A largely helical surface that mixes nonpolar side chains with polar and charged ones poses a double problem: a binder must cover the oily parts closely without cutting the polar groups off from water and leaving them unpaired. Here that surface belongs to a bacterial glycosyl transferase family 28 C-terminal domain-containing protein, and the binder is a nanobody of 119 residues. Nothing is measured in a laboratory, and every structure and effect comes from computational prediction.

Target sequence: MIFMTVGTQLTFDRMVQTVDGWCESRKTNAVFGQISDPGPKGYRPAYFEWRDFIAPDEFNRRYEEADLIIAHAGMGSIISALTMAKPIVIMPRKAVLGEHRNDHQLATAEKFADRSGVYVAWNETELPGLLDRLIENPPSANGEAASAFADPQLIGTVRDFIFSDRKAG

Starting nanobody: QLQLVESGGGLVQPGGSLRLSCEASGSVFIILIMAWYRQAPGKQRELVAWIITKGVTNYADSVKGRFTISRDNAKNTVYLQMNSLRPEDTAIYYCAATGFDGSPLETHWGKGTPVTVSS

Numbering runs sequentially along each chain rather than by an antibody scheme, and residues belong to the nanobody unless assigned to the target. Each round is compared with the parent sequence, the best design up to that point.

Round 1 makes Phe100Leu in CDR3, the third binding loop. The starting nanobody cannot be placed reliably on the target, so the partners of Phe100 are unknown. What Phe100Leu does to predicted binding is leave it about as it is. The variant's placement is also uncertain, and the edit is not kept.

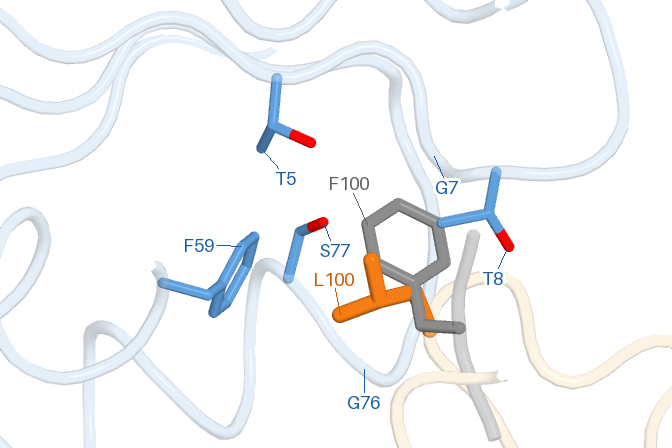
Phe100Leu near target Thr8, Phe59, Gly76 and Ser77, with the old binder laid onto the new pose, the old side chain gray, the new one orange and target residues blue. Here and below, any dashes link polar atoms that lie close in one sampled model; a bond that most other predictions lack is treated as absent in the text.

Round 2 makes Leu32Asp in CDR1, again with no known partners for the old residue. In the prediction, the Leu32Asp variant looks like a worse binder than the parent sequence. No dependable pose emerges, though the loss of leucine's shape and nonpolar surface is a plausible cost.

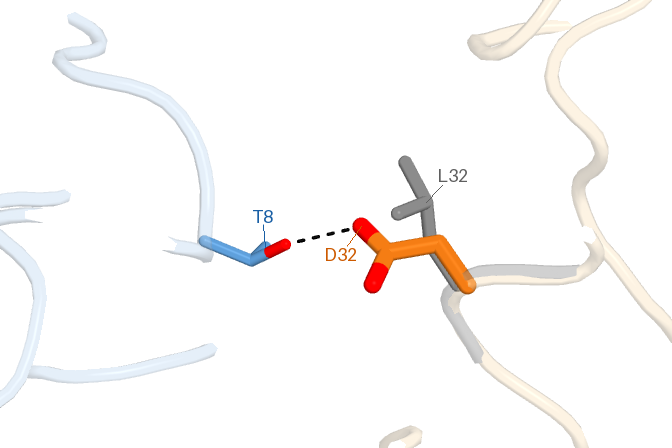
Leu32Asp near target Thr8, with the old binder laid onto the new pose.

Round 3 replaces the same leucine through Leu32His. The computed effect of this entry is unfavorable for binding. Contacts remain unassigned, but since histidine is usually neutral, negative charge alone is unlikely to explain the results at this position.

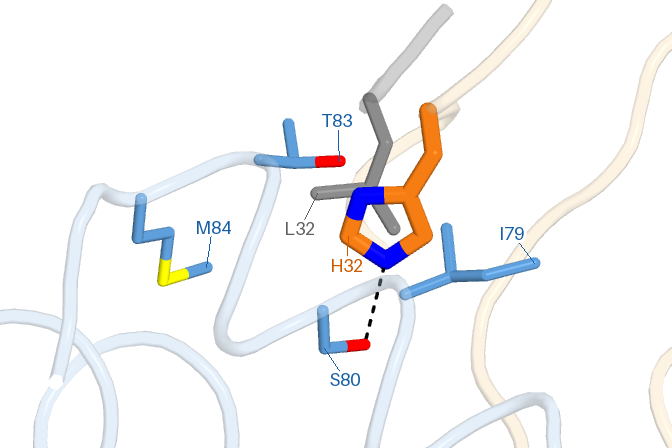
Leu32His with target Ile79, Ser80, Thr83 and Met84.

Round 4 makes Phe29Thr, exchanging a CDR1 ring of unknown contacts for a small polar side chain. Against this target, Phe29Thr has essentially no predicted effect. The pose stays unresolved, and Phe29 is retained.

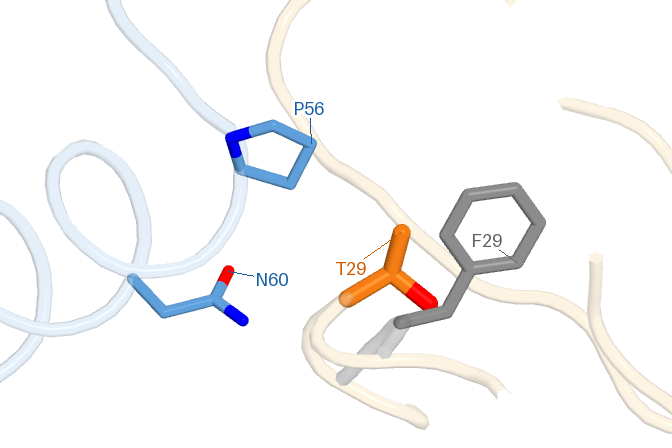
Phe29Thr with target Pro56 and Asn60.

Round 5 makes Ile33Leu at another CDR1 position with undefined partners. The modelled interaction between the target and the Ile33Leu variant suffers. These residues are isomers, so branching may matter here, although there is no trustworthy pose to confirm it.

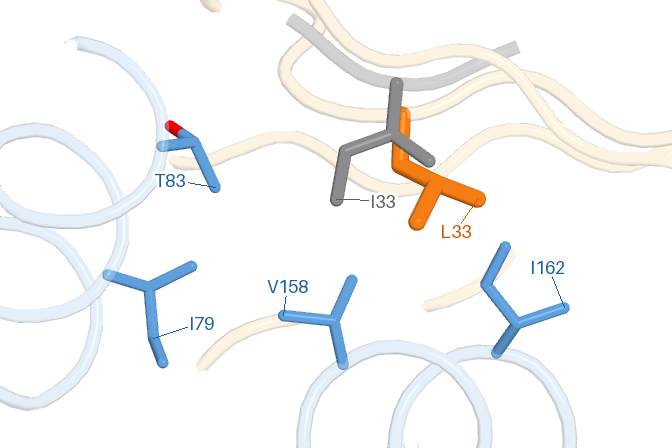
Ile33Leu with target Ile79, Thr83, Val158 and Ile162.

Round 6 makes Ile30Met in CDR1, where the contacts of Ile30 are likewise unknown. Binding-wise, the Ile30Met variant is predicted to be improved, and it becomes the parent sequence. The nanobody now takes a defined position, with Met30 against target Phe59, Asn60, Tyr63 and Met84. The longer, unbranched side chain probably reaches into this helical patch more easily than isoleucine.

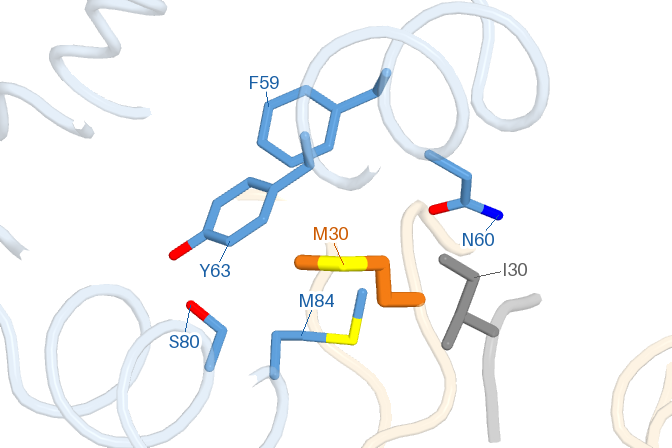
Ile30Met with target Phe59, Asn60, Tyr63, Ser80 and Met84.

Round 7 combines Phe29Tyr in CDR1 with Thr53Ile in CDR2. Phe29 rests on target Pro56 and Phe59 and hydrogen-bonds through its backbone to target Asn60, while Thr53 touches target Met84. What the pair does to computed binding is strengthen it, and both edits are carried forward. Tyr29 keeps the earlier contacts and adds target Thr8, and Ile53 spans target Thr83 and Met84. Broader packing may explain the gain, but neither edit can be credited alone.

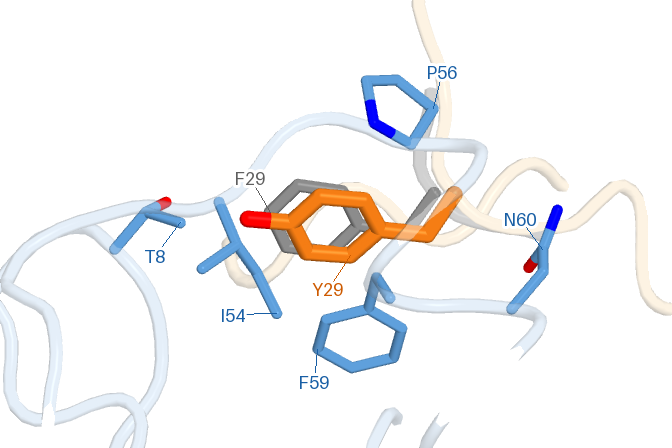
Phe29Tyr with target Thr8, Ile54, Pro56, Phe59 and Asn60.

Round 8 makes Thr107Ser in CDR3, where threonine hydrogen-bonds to the backbone of target Ile162 and lies against target Phe163. As modelled, the Thr107Ser variant looks like a far worse binder than the parent sequence. Ser107 holds no lasting contact, and the nanobody shifts. Some contacts form elsewhere, but Met30 leaves target Tyr63, and Ile33 and Ala35 leave target Phe163. Threonine's methyl group may help orient its hydroxyl and seat this part of the loop.

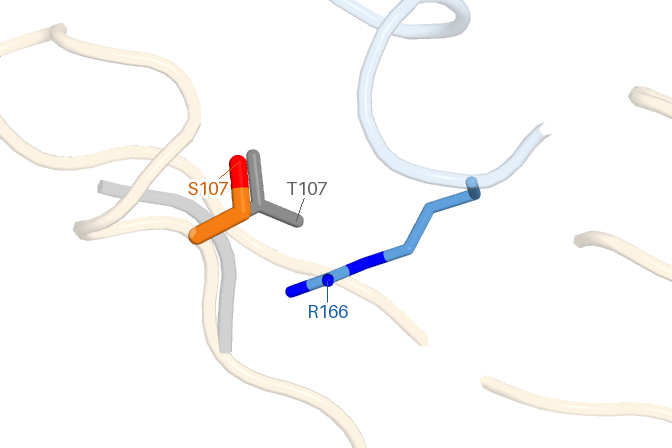
Thr107Ser near target Arg166, with the old binder laid onto the new pose.

Round 9 makes Leu32Ile, at a leucine that now sits against target Ser80. The predicted effect of this entry is unfavorable for binding. Ile32 only grazes target Ile79, Ser80 and Thr83. Together with the aspartate and histidine variants, this suggests that the position depends on leucine's shape and that nonpolar character is not enough.

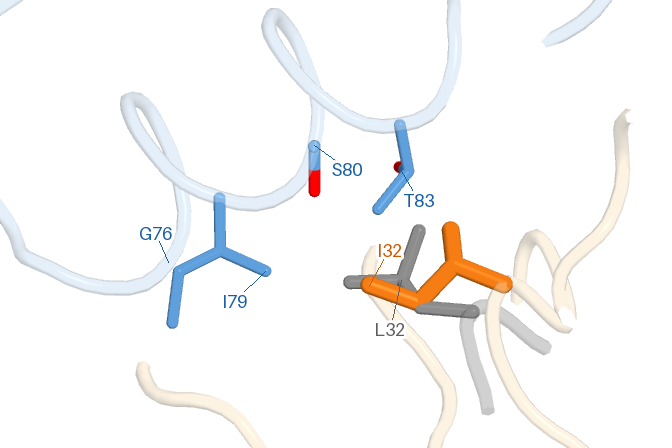
Leu32Ile with target Gly76, Ile79, Ser80 and Thr83.

Round 10 makes Gly99Gln at a CDR3 residue with no persistent partner on the target. Against this target, Gly99Gln is computed to be favorable, and it joins the parent sequence. Gln99 has no stable contact either. Elsewhere, the Val28 backbone hydrogen-bonds to target Asn60, and Tyr29 bonds to the backbone of target Ile54 and touches target Ala55. Meanwhile Leu47 leaves target Arg159, and Thr107 leaves target Ile162 and Phe163. The benefit is presumably indirect, perhaps because replacing glycine restricts the loop.

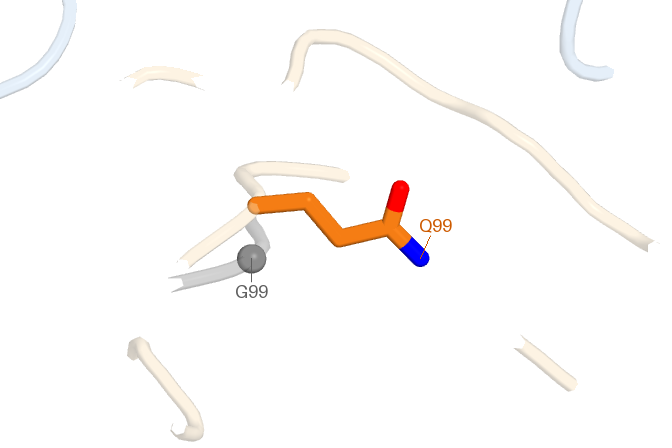
Gly99Gln, with no target residue close enough to be drawn.

Round 11 pairs Met30Arg with Leu32Asn. Met30 lies against target Asn60, Tyr63 and Met84, with a backbone hydrogen bond to that asparagine, and Leu32 meets target Ile79 and Ser80. The predicted interaction between the target and this variant suffers greatly. Arg30 forms a salt bridge with target Glu64 and Asn32 hydrogen-bonds to target Thr83, but their packing against target Asn60, Tyr63, Ile79 and Ser80 is gone. The new polar bonds probably fail to repay the lost packing, though each edit's share is unknown.

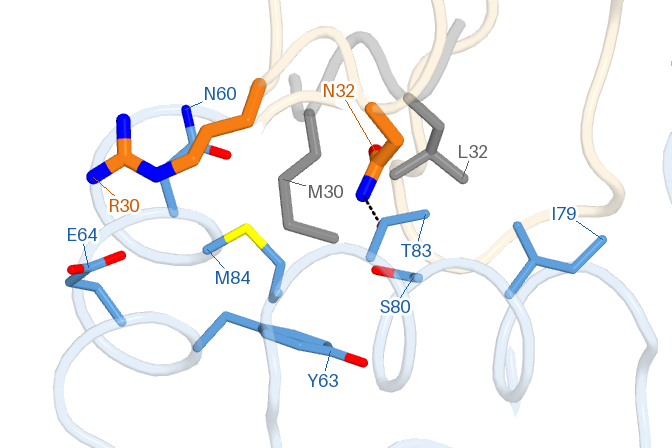
Met30Arg and Leu32Asn with target Asn60, Tyr63, Glu64, Ser80, Thr83 and Met84.

Round 12 makes Val28Tyr in CDR1, where the valine backbone hydrogen-bonds to target Asn60. Binding-wise, the Val28Tyr variant is expected to be impaired. Tyr28 loses that bond and merely brushes target Pro56 and Asn60, while Gly102 and Ser103 gain hydrogen bonds to the backbone of target Gly7 and Thr8. The bulky ring may disturb the seating of CDR1.

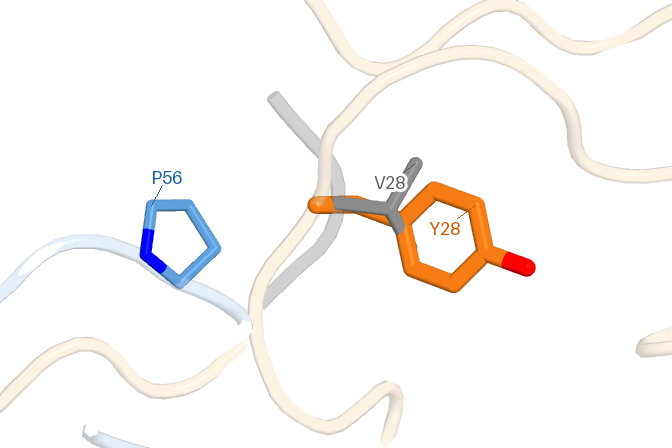
Val28Tyr with target Pro56.

Round 13 makes Trp50Ile in CDR2, where the indole covers target Ile155, Val158 and Phe163. What Trp50Ile does to modelled binding is weaken it. Ile50 reaches only target Arg159, and the CDR1 hydrogen bonds gained in round 10 disappear. The smaller side chain seems unable to span this nonpolar patch.

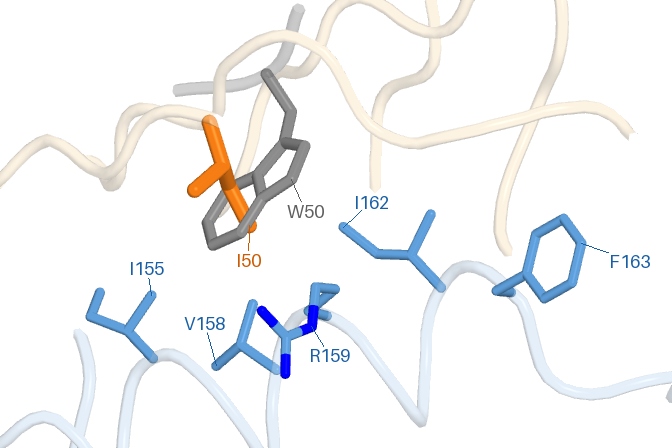
Trp50Ile with target Ile155, Val158, Arg159, Ile162 and Phe163.

Round 14 makes Thr98Leu in CDR3, at a threonine that touches target Ile162. By prediction, the Thr98Leu variant looks like a worse binder than the parent sequence. Leu98 finds no consistent partner, and Trp50 loses target Phe163, although Tyr37 picks up target Ile162. The space may suit a compact side chain better than a longer one.

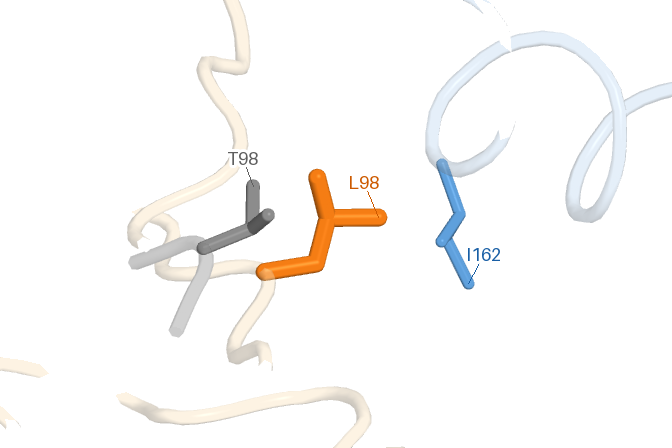
Thr98Leu with target Ile162.

Round 15 combines Ile52Asn and Lys54Tyr in CDR2. Ile52 has no regular contact with the target, whereas Lys54 forms a salt bridge with target Glu64 and leans on target Met84. The computed effect of this entry is strongly unfavorable for binding. The nanobody can no longer be placed with confidence. Loss of the charge pair or a change in loop shape could be responsible, and the two edits cannot be separated.

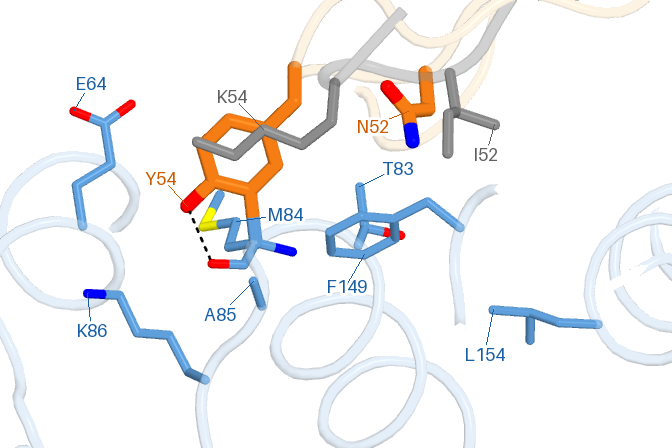
Lys54Tyr and Ile52Asn with target Glu64, Thr83, Met84, Ala85 and Phe149.

Round 16 pairs Met30Arg with Glu106Lys in CDR3. Met30 contacts target Asn60, Tyr63 and Met84, and Glu106 has no sustained partner. Against this target, the pair is predicted to be strongly unfavorable. Arg30 again bridges to target Glu64 while losing target Tyr63, its backbone bond to target Asn60 breaks, and Lys106 stays unengaged. Arg30 is common to two large losses, which makes it suspect, but it is not tested alone.

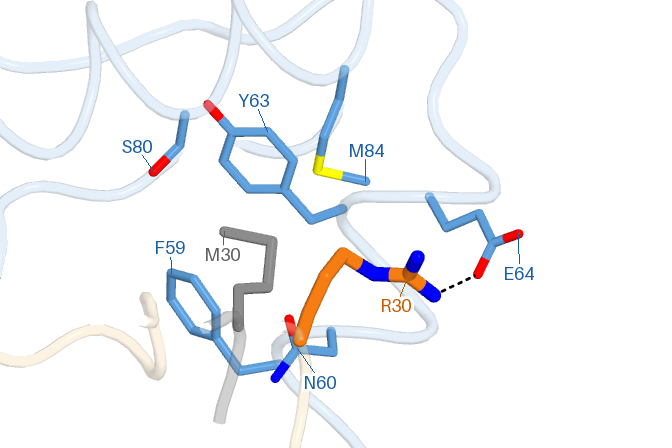
Met30Arg with target Phe59, Asn60, Tyr63, Glu64 and Met84.

Round 17 makes Phe100Leu on the current parent sequence, where the ring contacts target Phe59, Tyr63, Gly76, Ser77 and Ser80. The modelled interaction between the target and the Phe100Leu variant benefits, and the edit is kept. The nanobody shifts, with Leu100 retaining target Phe59 and Tyr63 and hydrogen-bonding through its backbone to target Asn60. Tyr29, Met30 and Leu32 gain target Asp57, Glu64 and Met84, respectively, while the CDR1 contacts gained in round 10 lapse. The smaller side chain may permit a better seating. Since the same edit is neutral in round 1, its value appears to depend on the intervening edits.

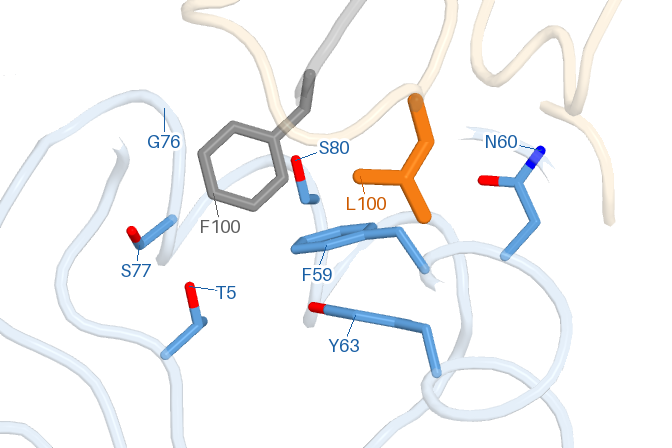
Phe100Leu with target Phe59, Asn60, Tyr63, Gly76, Ser77 and Ser80.

The best design of the series carries Phe29Tyr, Ile30Met, Thr53Ile, Gly99Gln and Phe100Leu. It ranks far above the start in predicted binding, and its interface is modelled with confidence.

Final nanobody: QLQLVESGGGLVQPGGSLRLSCEASGSVYMILIMAWYRQAPGKQRELVAWIIIKGVTNYADSVKGRFTISRDNAKNTVYLQMNSLRPEDTAIYYCAATQLDGSPLETHWGKGTPVTVSS

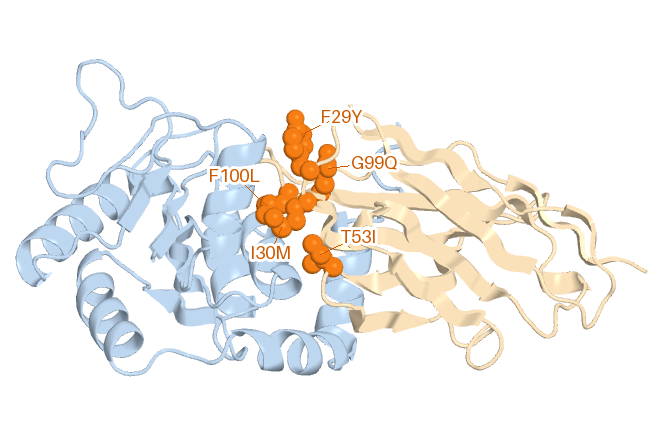
The whole final complex, with the target pale blue, the binder pale orange and the side chains that differ from the start as orange spheres.

For this target, the predictions favor closely fitted, mostly nonpolar side chains. Along the target helix from Pro56 to Glu64, the interface rests on Tyr29, a flexible methionine at position 30 and, with the other edits present, leucine at position 100, whose backbone bonds to target Asn60. The target stretch from Ser80 to Ala85 is met by Leu32, Ile33, Ile52, Ile53 and Lys54, with leucine at 32 and isoleucine at 33 each preferred to its isomer.

The target's nonpolar patch of Phe149, Ile155, Val158, Ile162 and Phe163 favors a broad aromatic side chain at position 50 and threonines at 98 and 107. Ala35, Tyr37, Val56, Asn58 and Leu105 also line this patch, though they are not varied. Glutamine is preferred to glycine at position 99 despite making no stable contact.

The predictions disfavor polar replacements for Leu32, a smaller side chain at 50 or 107, and added bulk at 28 or 98. On the evidence of paired edits only, they also disfavor arginine at 30, even with its salt bridge, and the joint replacement of Ile52 and Lys54 by asparagine and tyrosine.